# Tuning a minibinder against an LprI-like protein

The target was a lysozyme inhibitor LprI-like N-terminal domain-containing protein from Herbaspirillum.

Target sequence: MNLSLWRLAALLSLSTLSIAAHALDCDKTGAETQSDMDQCSTQALNKADAELNQTYIDYRNRLNKSQQNQIRDVQLAWIKYRDLSCKYASSSTTGGSAHGMALQSCLTQKTQERTKELKVLSSCPEGDVSCPR

Starting binder, 94 residues: NISEEELEEMKKEVIERYKKQSGENSQKDFMILMWLLDKLEELAKVPPEKQKELILETLEELKKRVKEMSNKELEKLIDEAIEEVKEEIKEEKQ

The two are predicted to dock like this:
């Protein structure tokens, strides 16, 4: 197999479109329907995800290659922890109309906490041997 | 063959595209892509005769990560790529 098929397979995972998330202004409306509340919960999670992505890239850019591989693997493990933890924490609402919001609220909170953790790591003083940077 | 310069250019473009990405599973997609780009970087440093085994290992791991996303169409494409690489390896050993 040639590497062009490899590039295509990798790029197919990139073809997600994110256009519906901006249709509702959640700052100006009280969420009146379950559909409105679900959409606003999704917007909050997407915002937290984008902030974590930016924070992770900014921190990773300061690291050498070995450290970049390590923090990438930490982040992959953290995502699995977040997802499983929130699936468990919201499990009592499975099948109910509030389940999506309960799950997404948990995901959002943990994602915001992780962003703070990475910002603390990126702000370590020079010479602090307990920091990878 | 992919050059290190081509990989760095692809990596920058993908990072810029995904930094502001929203949507379901965006964190997993982003980190799987970062993992894949790092693996492709390793491939560029490996002699050609060893690249196919590394490609196969990477495809098997990618399949595992994509399976967690429940994307059956992508799983099928990965399976086809795995089979193609296995056939190429078999033909080289004859």
């Amino acid at each position: 197999m040639n590497l062009s098929l490899w590039r295509l397979a990798a790029l197919l995972s990139l073809s997600t479109l994110s256009i519906a998330a901006h249709a509702l202004d959640c700052d100006k409306t009280g969420a009146e329907t379950q559909s409105d509340m679900d959409q606003c919960s999704t917007q909050a999670l997407n915002k937290a995800d984008a902030e974590l992505n930016q924070t992770y890239i900014d921190y990773r850019n300061r690291l050498n290659k070995s450290q970049q591989n390590q923090i990438r693997d930490v982040q992959l493990a953290w995502i699995k922890y977040r997802d499983l933890s929130c699936k468990y924490a919201s499990s009592s609402t499975t099948g109910g109309s509030a389940h999506g919001m309960a799950l997404q609220s948990c995901l959002t909170q943990k994602t915001q906490e992780r962003t703070k953790e990475l910002k603390v790591l990126s702000s370590c003083p020079e010479g602090d041997v307990s920091c990878p940077r | 063959n992919i050059s290190e310069e081509e990989l760095e250019e692809m990596k920058k473009e993908v990072i810029e595209r995904y930094k502001k990405q929203s949507g379901e599973n965006s964190q997993k997609d982003f980190m799987i892509l970062m993992w894949l780009l790092d693996k492709l970087e390793e491939l560029a440093k490996v002699p050609p005769e060893k690249q196919k085994e590394l490609i196969l290992e990477t495809l098997e791991e990618l399949k595992k990560r994509v399976k967690e996303m429940s994307n059956k169409e992508l799983e099928k494409l990965i399976d086809e790529a795995i089979e193609e690489v296995k056939e190429e390896i078999k033909e080289e050993k004859q």

Every structure and every shift in binding described here was computed, not measured.

## Along the binder's second helix

Round 1 put tyrosine in place of the binder's Met31, and the predicted change in binding was essentially none. Methionine had rested against the target's Tyr56, Arg72, Gln75, Leu76 and Ile79. Tyrosine added a hydrogen bond to Gln75 but gave up Arg72 and Ile79, perhaps an even trade. The starting design remained the parent, the best design so far and the base for further changes.

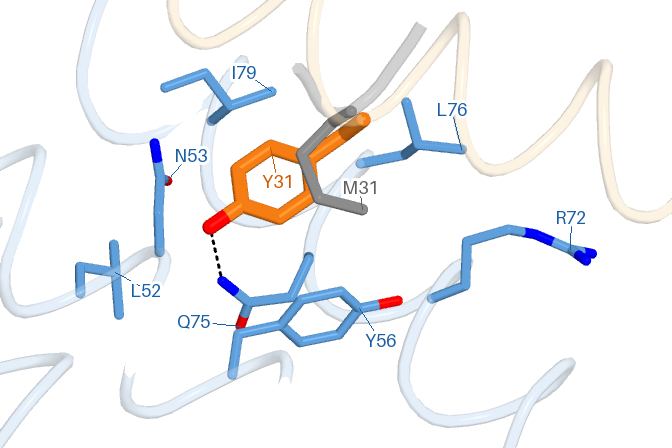
Tyrosine in place of Met31 near the target's Tyr56, Gln75 and Leu76, with the old side chain gray, the new one orange and target residues blue. Each close-up shows one of several predicted models, with close polar atoms joined by dashes; the text goes by what most predictions agree on, which may be fewer bonds.

Round 2 combined arginine in place of Leu36 with glycine in place of Glu41. Of parent and variant, the parent was the better predicted binder. Arg36 reached the target's Leu12, but Gly41 lost glutamate's salt bridge to the target's Lys65. That loss, glycine's tendency to loosen helices, or a charge beside leucine could each have hurt.

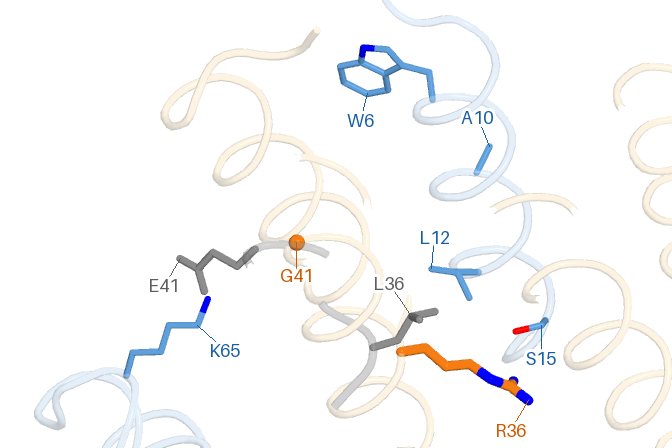
Arginine in place of Leu36 and glycine in place of Glu41, with the target's Leu12 and Lys65.

Round 3 tried alanine in place of Leu40, and the two designs were predicted to bind about equally. Leucine had no stable contact to lose, and alanine only grazed the target's Leu5. The binder shifted on the target, but the parent stayed.

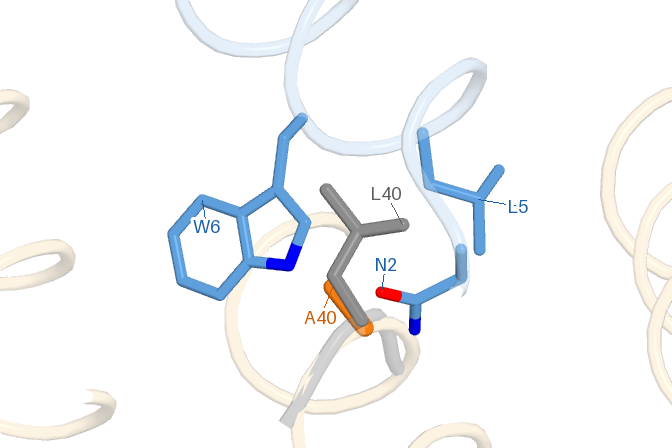
Alanine in place of Leu40, with the target's Asn2, Leu5 and Trp6.

## The third helix, the loop and the helical faces

Given isoleucine in place of Leu59 in round 4, binding was expected to be unaltered. This third-helix position went from no lasting contact to leaning on the target's Leu5, a hydrophobic match that apparently added too little to count.

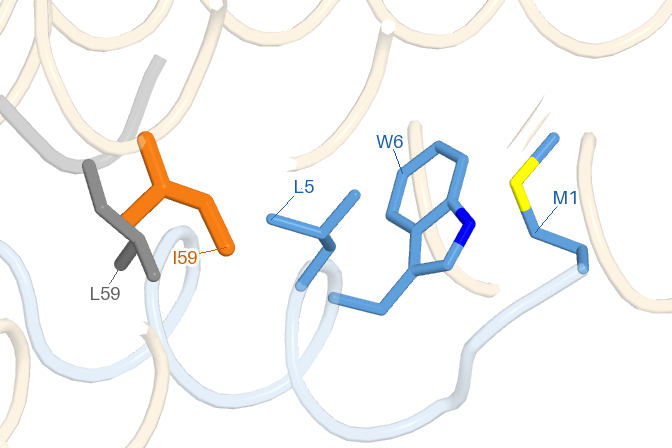
Isoleucine in place of Leu59, with the target's Met1, Leu5 and Trp6.

Round 5, with tyrosine in place of Gly23, likely lost to the parent on binding. This glycine, in the loop between the first two helices, had hydrogen-bonded through its backbone to the target's Asn46. Tyrosine merely brushed Asn46 and the target's Ala20, and the binder moved, losing the bond from its Ser26 to the target's Asp49. The ring may have been too bulky here.

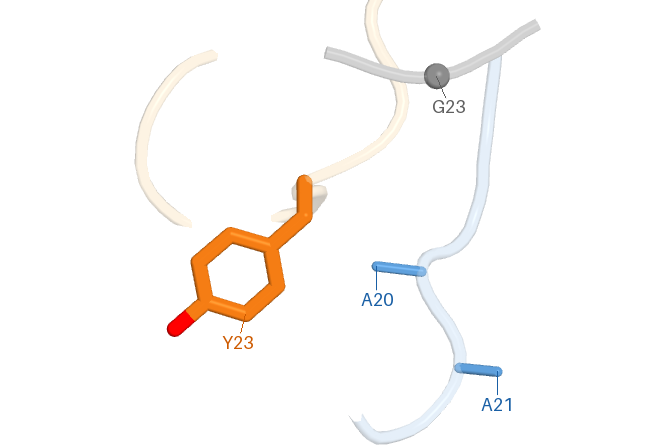
Tyrosine in place of Gly23 near the target's Ala20 and Ala21, with the old binder overlaid on the new pose.

With valine in place of Ile32 in round 6, the computed verdict was no real change. Both second-helix side chains only skimmed the target's Leu76, so trimming a carbon probably sacrificed little.

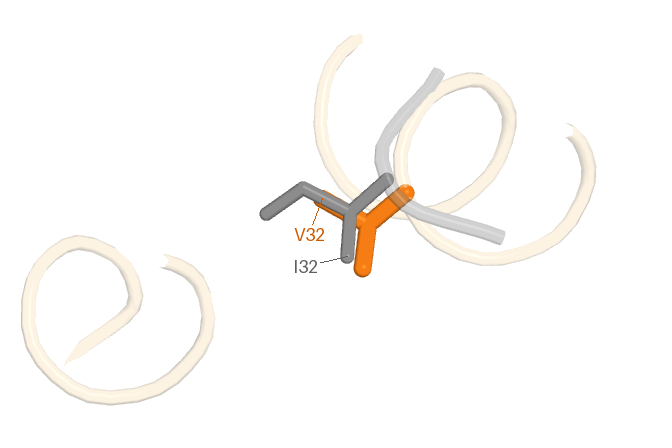
Valine in place of Ile32, with no target residue near enough to draw.

Round 7 paired phenylalanine in place of Tyr18 with leucine in place of Phe30, and the predicted effect on binding was negligible. Position 18, in the first helix, touched the target only lightly either way. Leu30 kept phenylalanine's contacts with the target's Asn53 and Ile57 and added Tyr56, while other second-helix residues lost some packing. Gains and losses may have cancelled.

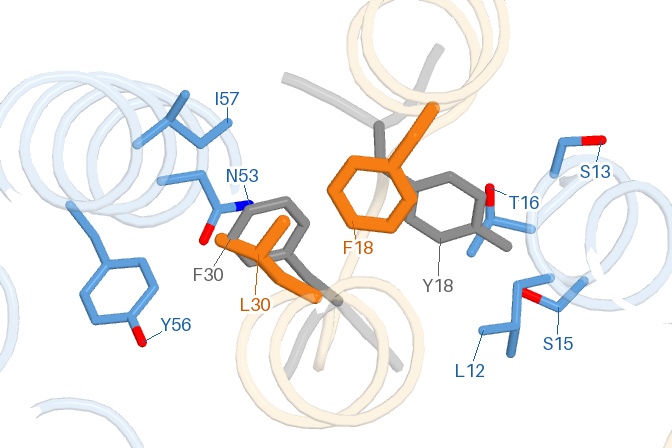
Phenylalanine in place of Tyr18 and leucine in place of Phe30, with the target's Leu12, Asn53, Tyr56 and Ile57.

## Around the target's N-terminal helix

Round 8 brought glycine in place of Gln21 and methionine in place of Leu40. Of the two designs, the variant was the better predicted binder, and it became the parent. In the loop, Gly21 gave up a hydrogen bond to the target's Thr16 and lay loosely by its Asn46, Asp49 and Ala50. Met40 settled against the target's Leu5 and Trp6, and the binder's Ile2 also met Trp6. Flexible, nonpolar methionine plausibly suited that greasy patch, but glycine may have eased the loop, so neither earned sole credit.

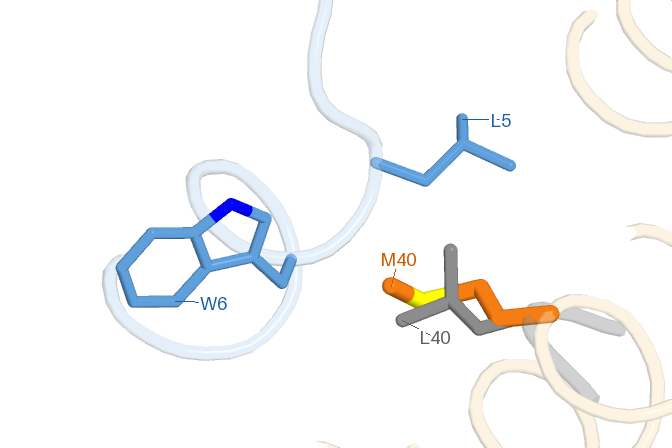
Methionine in place of Leu40, with the target's Leu5 and Trp6.

Round 9 used leucine in place of Arg17 and isoleucine in place of Glu24, and the variant was predicted to bind more weakly than the parent. Arginine, in the first helix, had hydrogen-bonded to the target's Ser13, which leucine's side chain could not do. Loop position 24 made only glancing contacts before and after. The missing bond was a plausible cause, though the pairing left that open.

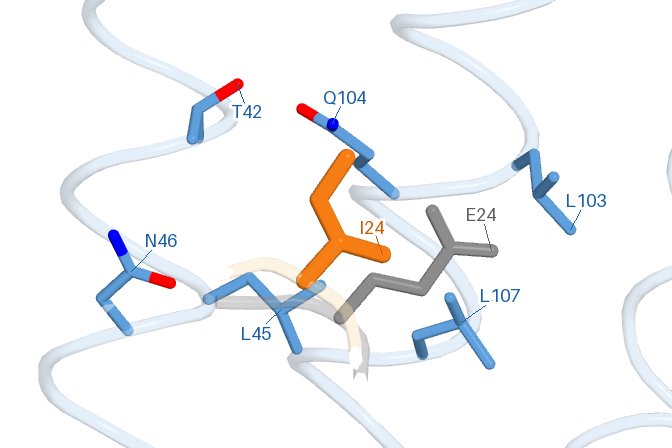
Isoleucine in place of Glu24, with the target's Leu45, Asn46 and Gln104.

Given arginine in place of Ile55 and glutamine in place of Glu68 in round 10, binding was expected to stay about level. Within the third helix, Arg55 gained contact with the target's Asn2 and Leu5, while Gln68 lost a salt bridge to the target's Lys80. One may have offset the other, and neither was kept.

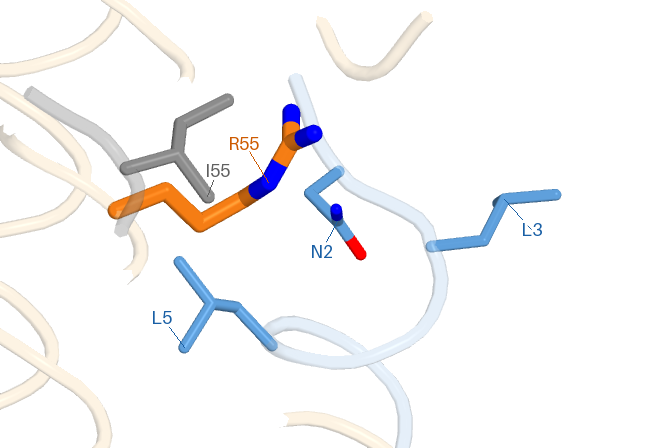
Arginine in place of Ile55, with the target's Asn2, Leu3 and Leu5.

## The loop and the second helix

Round 11, with aspartate in place of Gly23, likely tied with the parent on binding. Aspartate preserved the backbone hydrogen bond to the target's Asn46, which tyrosine had lost. The position seemed to accept a small side chain as long as that bond survived.

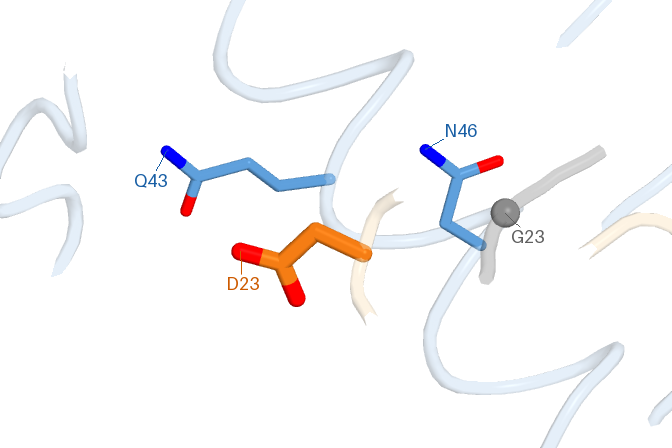
Aspartate in place of Gly23 near the target's Gln43 and Asn46, with the old binder overlaid on the new pose.

With asparagine in place of Asp38 in round 12, the computed verdict was severe impairment. Aspartate had formed salt bridges from the second helix to the target's Arg60, Lys65 and Arg72. The variant could not be reliably placed on the target at all. Asparagine is nearly the same size but neutral, which pointed to negative charge as what this basic cluster needed.

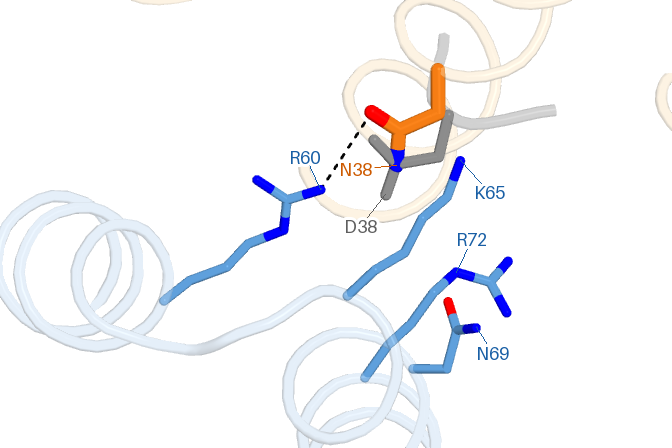
Asparagine in place of Asp38, with the target's Arg60, Lys65, Asn69 and Arg72.

Round 13 returned to tyrosine in place of Met31, and this time the predicted change in binding was an increase. Tyrosine again left the target's Arg72, packed against Tyr56, Gln75 and Leu76, and hydrogen-bonded to Gln75, but now it also held Ile79. The binder's Lys20 and Ser22 gained backbone bonds to the target's Asn46, and Ser22 bonded to its Asp49. The changes from round 8 had perhaps let ring and loop fit together. This variant became the parent.

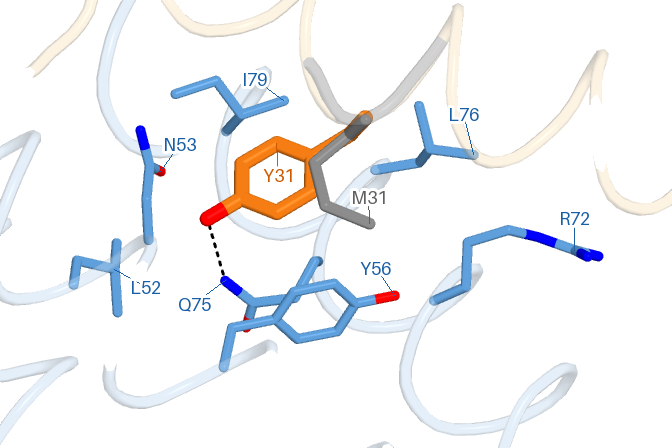
Tyrosine in place of Met31, with the target's Tyr56, Gln75, Leu76 and Ile79.

## Across the first, second and fourth helices

Round 14 put alanine in place of Arg17, and the parent was the better predicted binder of the two. Arginine had lain along the target's Ser13 and Thr16 and hydrogen-bonded to the Ser13 backbone, whereas alanine scarcely reached Thr16. Together with round 9, this suggested that the position benefited from a long hydrogen-bond donor.

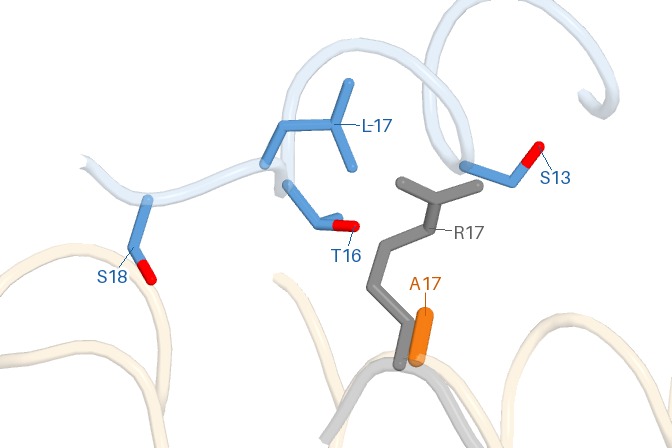
Alanine in place of Arg17, with the target's Ser13 and Thr16.

Round 15 combined threonine in place of Ser22 with tyrosine in place of Asp38, and the variant was predicted to bind far more weakly than the parent. Serine had bonded to the target's Asn46 and Asp49, and aspartate to its basic cluster. No trustworthy complex emerged for comparison. Losing the charge at 38 was probably enough, judging by round 12, so threonine's own effect remained unknown.

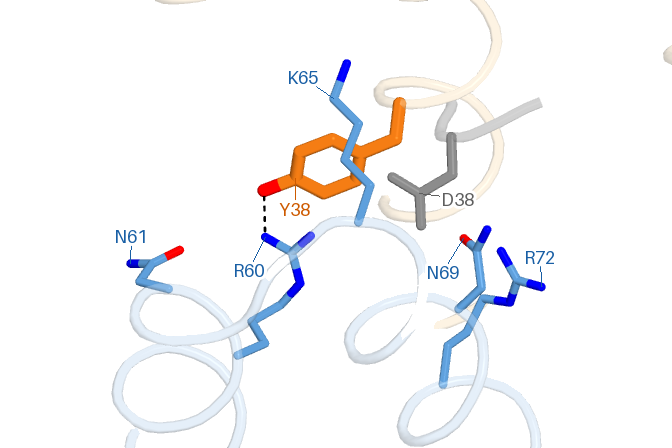
Tyrosine in place of Asp38, with the target's Arg60, Lys65 and Arg72.

Given isoleucine in place of Leu33 and phenylalanine in place of Leu74 in round 16, binding was expected to diminish. Both leucines had touched the target's Leu12. Ile33 still did, but Phe74, in the fourth helix, met the target's Leu11 and Ser15 instead, and the binder's Lys20 lost its bond to the target's Asn46. The larger ring may have disturbed the fit, though neither change was tried alone.

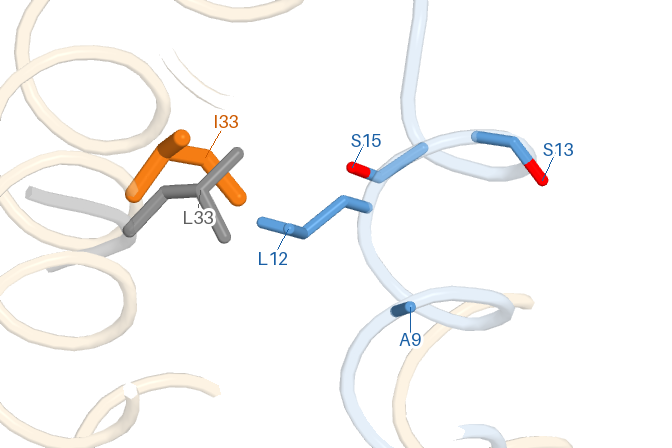
Isoleucine in place of Leu33, with the target's Ala9, Leu12, Ser13 and Ser15.

## What this target wants

The best design came from round 13 and carried Gly21, Tyr31 and Met40. Its interface was modelled with confidence, and it was predicted to bind far better than the start.

Final binder: NISEEELEEMKKEVIERYKKGSGENSQKDFYILMWLLDKMEELAKVPPEKQKELILETLEELKKRVKEMSNKELEKLIDEAIEEVKEEIKEEKQ

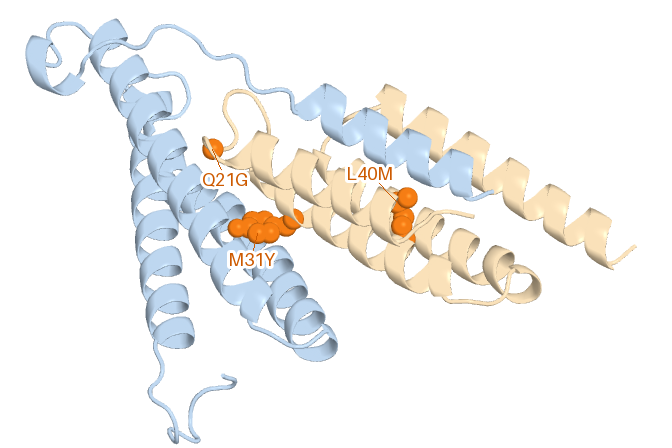
The final complex, with the target pale blue, the binder pale orange and side chains that differ from the start as orange spheres.

Above all, the predictions favored a negative charge at binder position 38, facing the target's Arg60, Lys65 and Arg72, with Glu41 supporting it at Lys65. They favored tyrosine at 31, packing among the target's Tyr56, Leu76 and Ile79 and bonding to Gln75, though only once Gly21 and Met40 were present.

Along the target's N-terminal helix, the preferred design offered nonpolar side chains, Met40 to the target's Leu5 and Ala9 and leucines at 33 and 74 to its Leu12. Arginine at 17 supplied a hydrogen bond to the target's Ser13. In the binder's loop, small residues such as Ser22 and Gly23 kept bonds to the target's Asn46.

The predictions argued against neutralizing Asp38, crowding position 23 with a large ring, or replacing Arg17 with a nonpolar residue. Conservative swaps at the fringe, as at 32 and 59, made little computed difference.